# Mutating a nanobody against hydroxyisourate hydrolase

The target is hydroxyisourate hydrolase from an unclassified Acidisoma.

Target sequence: MSADATKGRLSLHVLDTARGRAGDGLAFTLARIDAAGDRVMLGHWMTDEGGRWLLDQTVIPLEAATYEVVFEADAYQRRLGQDSFYDRIAIRFRVTEPSGHYHIPLILSPYGYSTYRGG

Starting nanobody, numbered sequentially along the chain: QVQLQESGGGLVQAGGSLRLSCTYSGQTSNIILLGWFRQAPGKERETVATILASNGRTQYADAVKGRFTISRDNAKDTVYLEMNSLKPEDTAVYYCASFNTTRSNDFEENWGQGTQVTVSS

Structure prediction before any mutation:
Amino acid sequence: MSADATKGRLSLHVLDTARGRAGDGLAFTLARIDAAGDRVMLGHWMTDEGGRWLLDQTVIPLEAATYEVVFEADAYQRRLGQDSFYDRIAIRFRVTEPSGHYHIPLILSPYGYSTYRGG
Amino acid sequence: QVQLQESGGGLVQAGGSLRLSCTYSGQTSNIILLGWFRQAPGKERETVATILASNGRTQYADAVKGRFTISRDNAKDTVYLEMNSLKPEDTAVYYCASFNTTRSNDFEENWGQGTQVTVSS
Repeated sequence: MSADATKGRLSLHVLDTARGRAGDGLAFTLARIDAAGDRVMLGHWMTDEGGRWLLDQTVIPLEAATYEVVFEADAYQRRLGQDSFYDRIAIRFRVTEPSGHYHIPLILSPYGYSTYRGG
Repeated sequence: QVQLQESGGGLVQAGGSLRLSCTYSGQTSNIILLGWFRQAPGKERETVATILASNGRTQYADAVKGRFTISRDNAKDTVYLEMNSLKPEDTAVYYCASFNTTRSNDFEENWGQGTQVTVSS
């Protein structure tokens, strides 16, 4: 089934600045934050060879809610032979219109990161 | 888009030094990261050194730490790789690359054509 025209997108893209390449195989979890502020865990995944991930809405529909992505930065860096300053990187964001496109880049450096809403 | 052109490659004896230059042009205000990469025959391309556009912080592959230095001259739109104490295993085509934001606030990579470095024993 192709995506419904009313369905939005939630996607991630990771750049590994220390190595000058896509953040391939960076594990993360996704949660929805409920009214009490508790995490409702939706699943865990890894970025692909291009450092990308796209939510499969046939499995998990995108809803109007606050979401949290938690990247396993330490596990990623240790797999690649490096110590990590960050154990995890948590990014909390709102989806107000479930039909919207929510693209979340992560620019990952050893001692800093940037994230923002892309297009 | 960013266009990149490497120069400065050549033949050098082990223990010698070489400086590579990479001039870049185009939409250079969108650059996040510049880097040097290399590919030896029969091997995958590997990272040599990177430099962040925002603060100039550098990172190096373990194999080149203490021997190679990446630097950037913003006035000349040029990134350099100073290579010292060269070894035959440094023989490769060296590429310059940039990683920059796009109009959709994603990021993309642009690559030069490469310059050959050959280190003889």

All structures and binding changes described here are a computational model's predictions, not experimental observations.

## Step 1: L33->Q, L52->V, D106->G and F107->Y

The binder mutations L33->Q in CDR1, L52->V in CDR2, and D106->G and F107->Y in CDR3 together leave predicted binding about the same.

In the starting design, binder L33 and L52 rest against target T17, and binder F107 lies against target H13, V14, L15 and I107. Binder D106 hydrogen-bonds to target H13 and H103 and forms a salt bridge with target R52.

The variant docks differently, with Q33 and V52 against target W45, Y107 against target V40 and L42, and G106 lacking a stable partner. The tie therefore does not show that the original site tolerates these mutations. The starting design remains the running best.

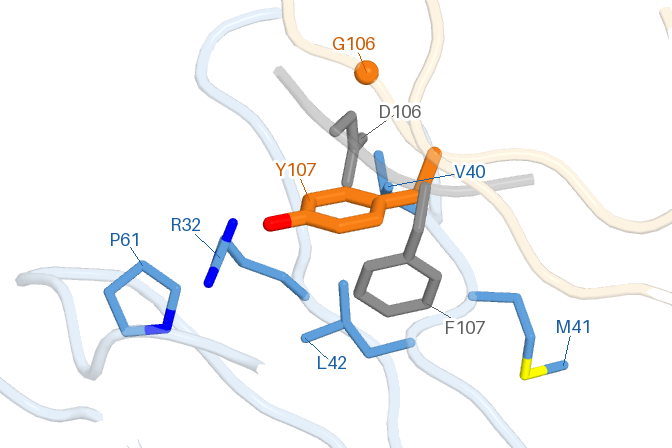
F107->Y and D106->G near target V40, M41 and L42, with the old binder laid onto the new pose, old side chains in gray, new ones in orange and target residues in blue. In every panel, a dashed line is a polar contact in that particular model; the discussion ignores those that don't recur across predictions.

## Step 2: L33->I and R57->K

Pairing L33->I in CDR1 with R57->K in CDR2 is predicted to weaken binding greatly. Beforehand, binder L33 contacts target T17, while binder R57 only grazes target Y111. Afterwards, the nanobody cannot be placed reliably. Both swaps are conservative, but isoleucine branches closer to the backbone than leucine and may fit poorly beside target T17. The loss cannot be assigned to either mutation, and both are dropped.

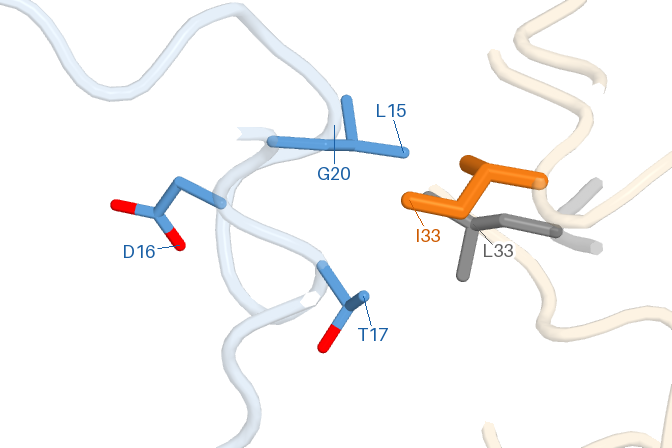
L33->I, with target L15, D16, T17 and G20.

## Step 3: F99->L and F107->H

With F99->L and F107->H in CDR3, the design comes out far behind in the prediction. Binder F99 originally covers target L15, G20 and R21, sharing L15 with binder F107. Leucine offers less surface and histidine is more polar, so the pair plausibly erodes a shared hydrophobic patch, though there is no dependable structure to confirm it. Both phenylalanines stay.

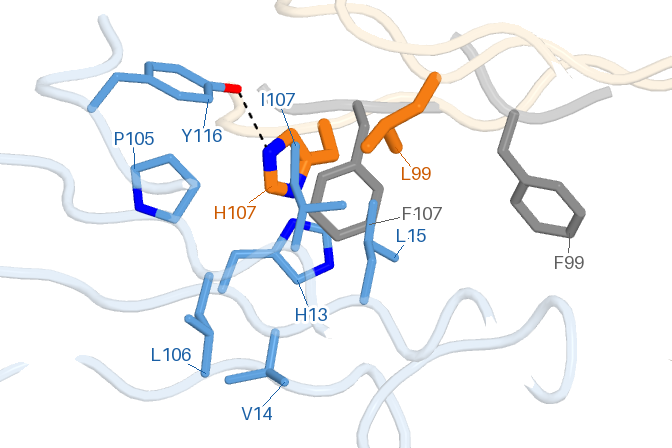
F107->H and F99->L, with target H13, V14, L15, P105 and I107.

## Step 4: N105->R and E109->R

The CDR3 mutations N105->R and E109->R are predicted to strengthen binding. Like the asparagine, binder R105 hydrogen-bonds through its backbone to target Y116 and lies against target G118. It gives up packing on Y116 but adds a hydrogen bond to the backbone of target R117, a job suited to a long side chain tipped with donors. Binder R109 just brushes target G20, where E109 had no lasting contact.

The new bond is a plausible source of the gain, although neither mutation is tested alone. Both enter the running best.

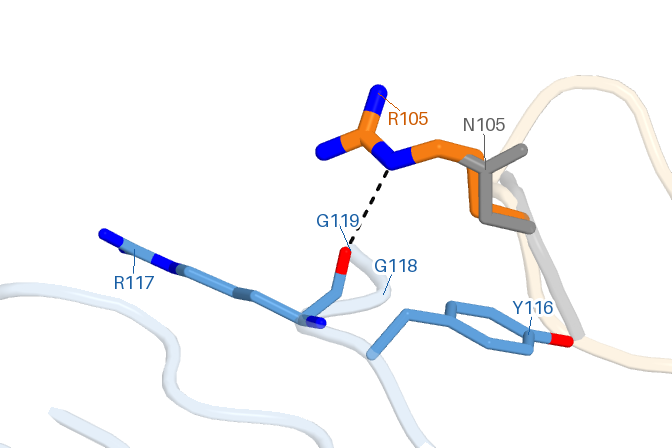
N105->R, with target Y116, R117, G118 and G119.

## Step 5: S104->D

On its own, S104->D in CDR3 makes little difference to predicted binding. Serine and aspartate form the same backbone-to-backbone hydrogen bond with target G119. That bond does not use the side chain, which probably explains the indifference. The running best keeps S104.

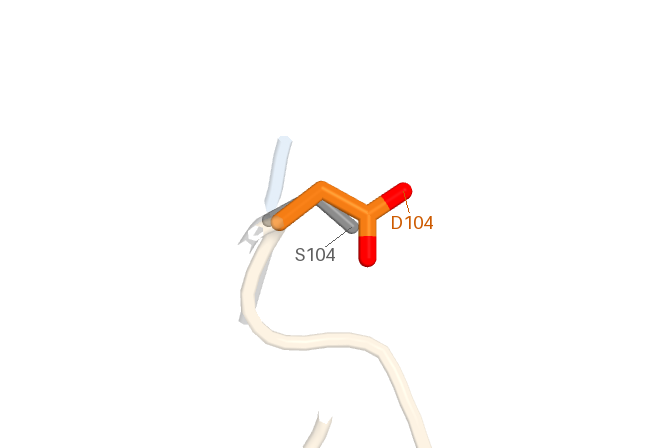
S104->D, with no target residue close enough to be drawn.

## Step 6: I32->K

The single CDR1 mutation I32->K is expected to reduce affinity sharply. Binder I32 sits against L15 and I107, hydrophobic residues on the target's strands, and the lysine variant finds no convincing placement. A charge is costly to pull out of water when nothing can pair with it, so this position probably needs a nonpolar side chain. I32 stays.

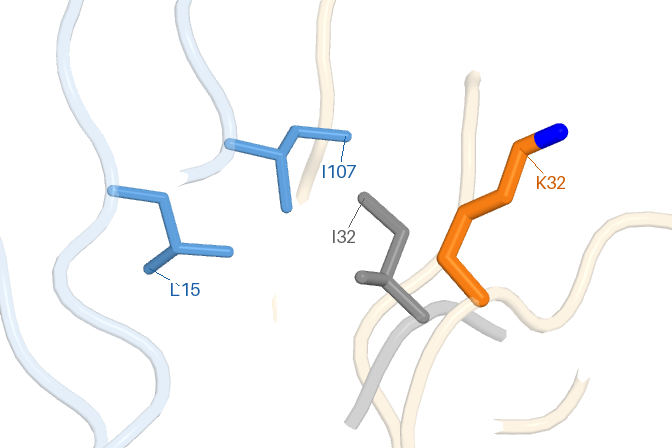
I32->K, with target L15 and I107.

## Step 7: T101->P and F107->G

A variant carrying T101->P and F107->G in CDR3 is predicted to bind far worse. In the running best, binder T101 hardly reaches target Y116, whereas binder F107 spans target H13, V14, L15, P105 and I107. Glycine removes that whole side chain, and proline may distort the loop. Either could explain why no reliable complex emerges, and neither is kept.

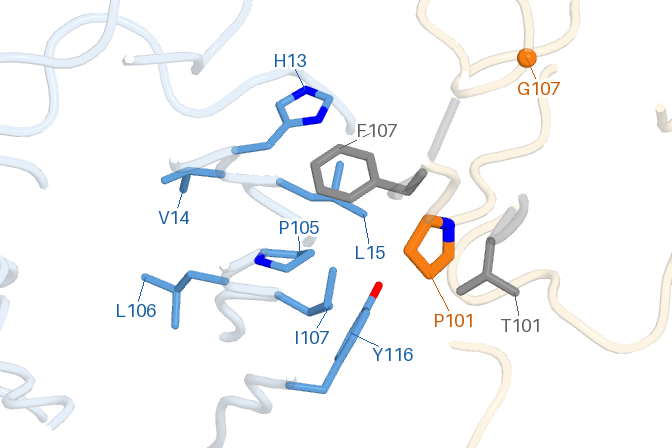
F107->G and T101->P near target H13, L15, I107 and Y116, with the variant laid onto the earlier design's pose.

## Step 8: I32->L, L33->M, R105->K and D106->S

Combining I32->L and L33->M in CDR1 with R105->K and D106->S in CDR3 is predicted to impair binding severely, and the docking becomes uncertain. The residues that faced target L15, I107 and T17 remain hydrophobic but change shape. Lysine may miss the bond to the backbone of target R117, and neutral serine cannot replace the salt bridge to target R52. That last change looks the most drastic chemically, but the effects cannot be separated. All are discarded.

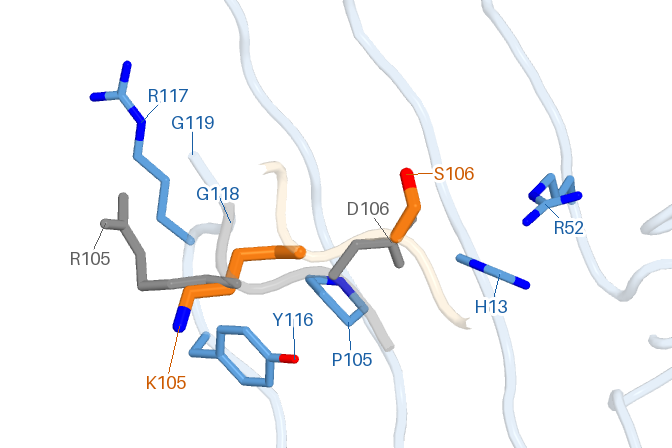
R105->K and D106->S, with target H13, R52, Y116 and R117.

## Step 9: F99->W

F99->W, alone in CDR3, is expected to enhance affinity. Tryptophan keeps the contacts with target L15, G20 and R21, extends to target A22, and hydrogen-bonds to the backbone of target G20. Its larger ring system carries an NH donor that phenylalanine lacks, so it appears to suit a site where nonpolar surface adjoins accessible backbone. W99 joins the running best.

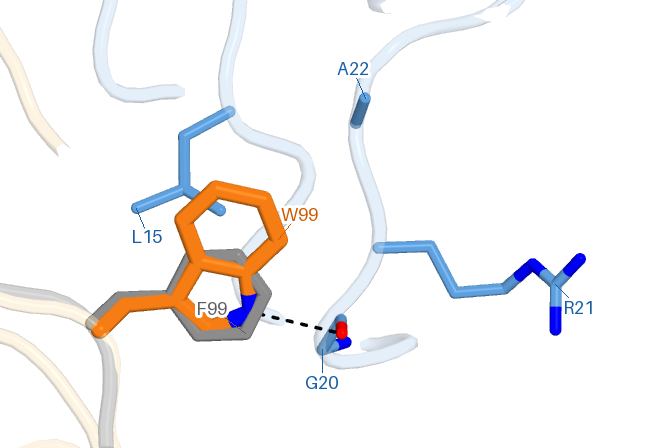
F99->W, with target L15, G20, R21 and A22.

## Step 10: N100->D and T101->I

The neighbouring CDR3 mutations N100->D and T101->I come out ahead in the prediction. Binder position 100 has no stable target contact before or after, and position 101 still only skims target Y116. Elsewhere, binder D106 loses its packing against target H13. These contacts do not explain the gain. Both mutations are carried forward.

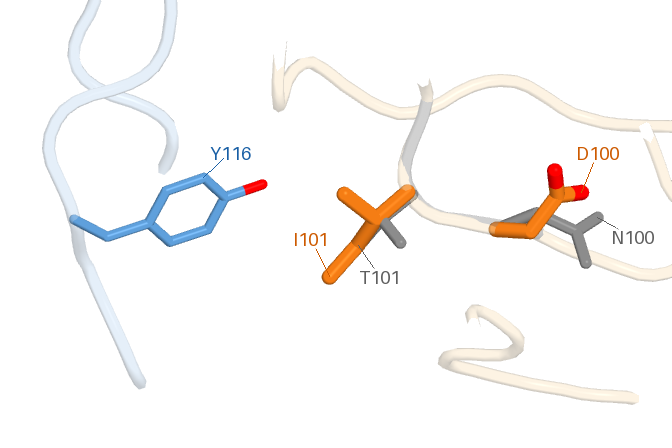
T101->I and N100->D, with target Y116.

## Step 11: D106->E and F107->A

Together, D106->E and F107->A in CDR3 are predicted to weaken binding greatly, leaving no trustworthy pose. Glutamate retains the charge, but its extra length may misalign the bonds to target H13, H103 and R52. Alanine is too small to cover the patch around target L15 and I107. Losing the ring could be enough by itself, so the step says little about glutamate. The running best is unchanged.

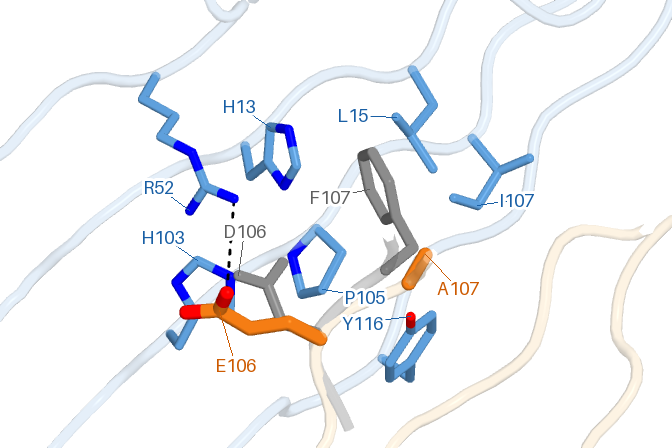
F107->A and D106->E, with target H13, L15, R52, H103 and I107.

## Step 12: L52->E

With only L52->E in CDR2, the nanobody is predicted to bind worse. Glutamate keeps leucine's packing against target T17 and adds hydrogen bonds to target T17 and S109, while binder D106 regains its packing on target H13. However, binder T47 loses a hydrogen bond to target R21, and binder R105 loses one to the backbone of target G118.

These losses, or the cost of partly burying a charge, may outweigh the local gains in this background. The running best keeps L52.

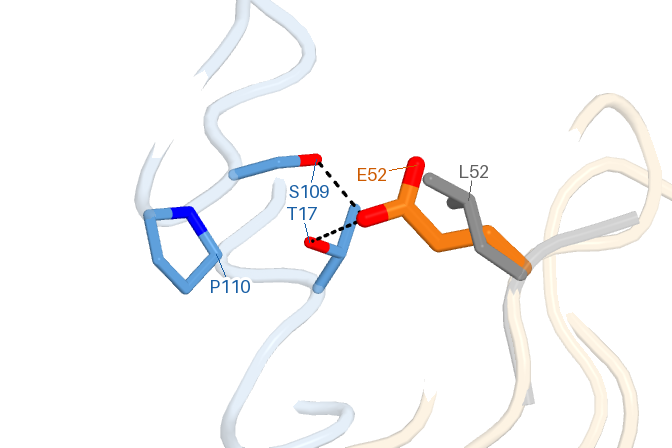
L52->E, with target T17, S109 and P110.

## Step 13: R103->E and R105->G

The CDR3 pair R103->E and R105->G is expected to reduce affinity. Binder position 103 has no persistent target partner in either form. Binder G105 preserves the main-chain bond to target Y116 but loses arginine's hydrogen bonds to the backbone of target R117 and G118, along with the packing on G118. Position 105 is thus the likelier cause, though the charge reversal may contribute. Neither mutation is adopted here.

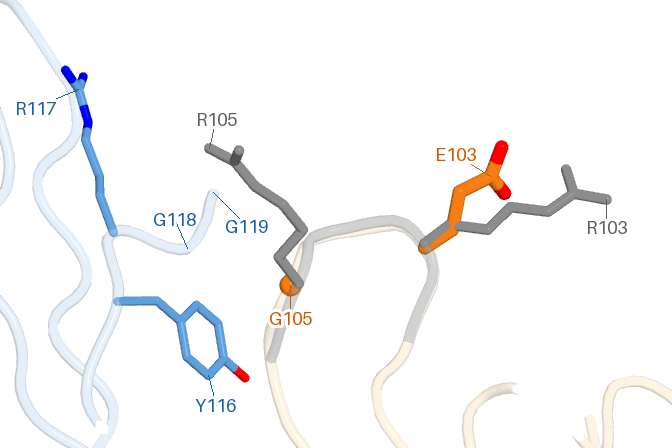
R105->G and R103->E, with target Y116, R117, G118 and G119.

## Step 14: R105->Q and F107->L

The design with R105->Q and F107->L in CDR3 comes out far behind in the prediction. Binder Q105 still engages target Y116 and G118 but lacks arginine's bonds to the target backbone. Binder L107 reaches target P105 and I107 while letting go of H13, V14 and L15. Hydrophobicity alone seems insufficient here, since the broad phenyl ring spans strands that leucine does not bridge. Both losses may matter, and the variant is set aside.

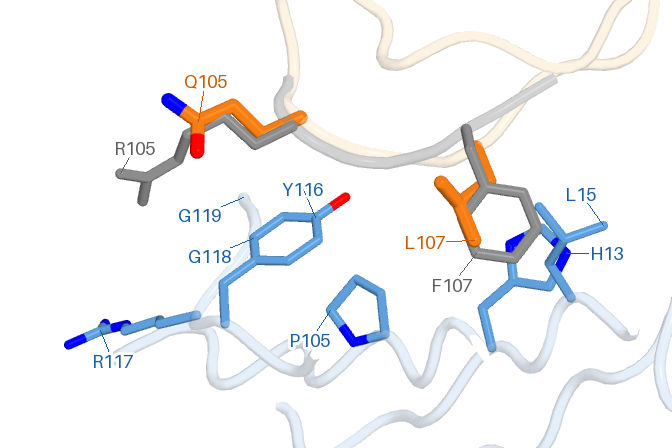
F107->L and R105->Q, with target H13, L15, P105, Y116 and R117.

## Step 15: I32->F and F107->W

Introducing I32->F in CDR1 and F107->W in CDR3 is predicted to impair binding severely. The original residues both contact target L15 and I107. In the variant the nanobody relocates, putting F32 against target T29, H44 and E72, and W107 against target R39, M41, V70 and R88. Enlarging two side chains that share a patch may overcrowd it. The running best retains I32 and F107.

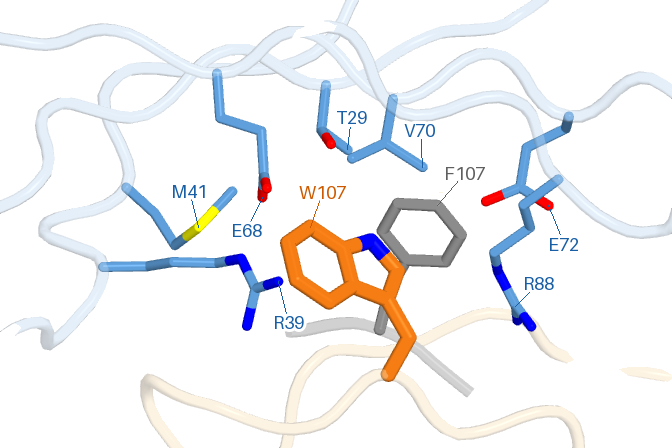
F107->W near target R39, M41, V70 and R88, with the old binder laid onto the new pose.

## Step 16: G56->N and R105->G

G56->N in CDR2 with R105->G in CDR3 is predicted to weaken binding. Binder position 56 forms no regular contact either way, and G105 again keeps only the backbone bond to target Y116. A similar setback with a different companion mutation strengthens the inference that arginine's hold on target R117 and G118 matters. Both mutations are dropped.

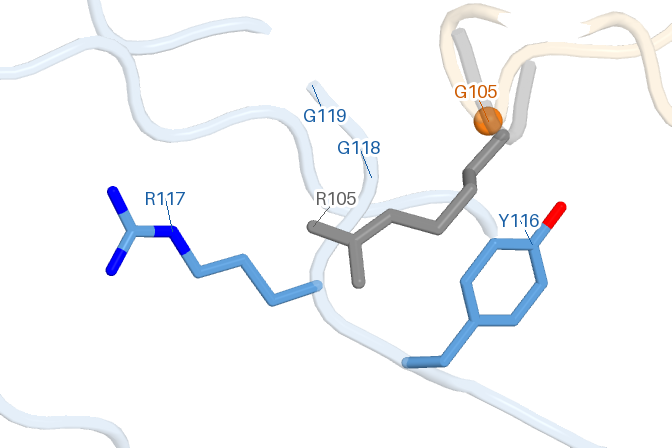
R105->G, with target Y116, R117, G118 and G119.

## Step 17: Q59->M, W99->I, S104->Y and F107->N

With Q59->M in CDR2 and W99->I, S104->Y and F107->N in CDR3, the design is predicted to bind far worse and cannot be docked with confidence. In the running best, binder Q59 touches target A18 and binder S104 bonds to target G119 through the backbone. The stronger suspects are the lost rings: isoleucine lacks tryptophan's donor for target G20, and asparagine is small and polar for the patch around target L15. No single cause is isolated, and nothing is carried forward.

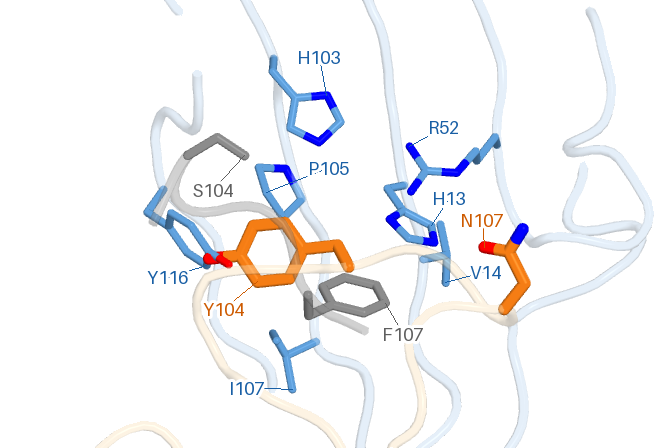
S104->Y and F107->N near target H13, R52, H103 and I107, with the variant laid onto the earlier design's pose.

## Step 18: L52->E, R57->S, R103->E and S104->D

The combination of L52->E and R57->S in CDR2 with R103->E and S104->D in CDR3 is predicted to improve binding. Binder E52 again adds hydrogen bonds to target T17 and S109, whose hydroxyl groups suit a carboxylate. Binder S57 gives up a faint contact with target Y111, binder E103 has no steady partner, and binder D104 keeps the backbone bond to target G119.

Earlier, L52->E alone fell behind, S104->D was neutral, and R103->E belonged to a losing pair. Unlike in step 12, the bond from binder T47 to target R21 survives, but the contacts do not fully explain the reversal. R57->S, the more negative charge, or interplay among the mutations could be responsible. All four enter the running best.

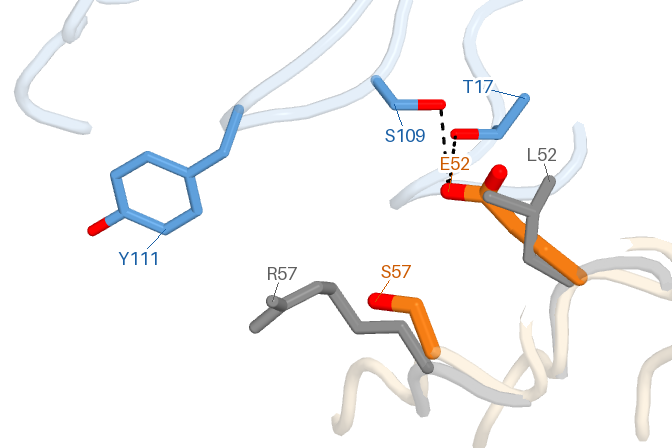
L52->E and R57->S, with target T17, S109 and Y111.

## The final design

The design from step 18 is the best overall. It carries L52->E, R57->S, F99->W, N100->D, T101->I, R103->E, S104->D, N105->R and E109->R. It is predicted to bind far better than the start, with a confidently modelled interface.

Final sequence: QVQLQESGGGLVQAGGSLRLSCTYSGQTSNIILLGWFRQAPGKERETVATIEASNGSTQYADAVKGRFTISRDNAKDTVYLEMNSLKPEDTAVYYCASWDITEDRDFERNWGQGTQVTVSS

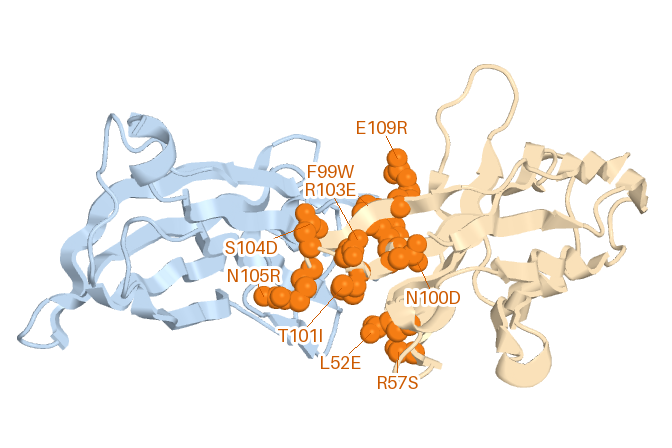
The whole final complex, with the target in pale blue, the binder in pale orange and side chains that differ from the start as orange spheres.

## What this target wants from a binder

The predictions favor closely fitting nonpolar side chains over target L15 and I107, supplied by binder I32 and F107. Beside them, binder position 99 does best with tryptophan, which both packs and bonds to the backbone of target G20.

Around this core, they favor a short acid at binder 106 for target H13, H103 and R52, and arginine at binder 105 for the target's C-terminal backbone. Binder L33, F37 and Q59 pack along the target's T17 to R21 stretch, while binder T47, T50 and the backbone of R45 hydrogen-bond to it. Binder 104 works through its backbone and accepts serine or aspartate. Glutamate at binder 52 is favored only in combination, so an added hydrogen bond is no guarantee of a gain.

The predictions argue against lysine at binder 32, and against shrinking 99, trimming 105, or replacing D106 or F107. Only the first of these warnings rests on an isolated mutation; the others are inferred from combinations.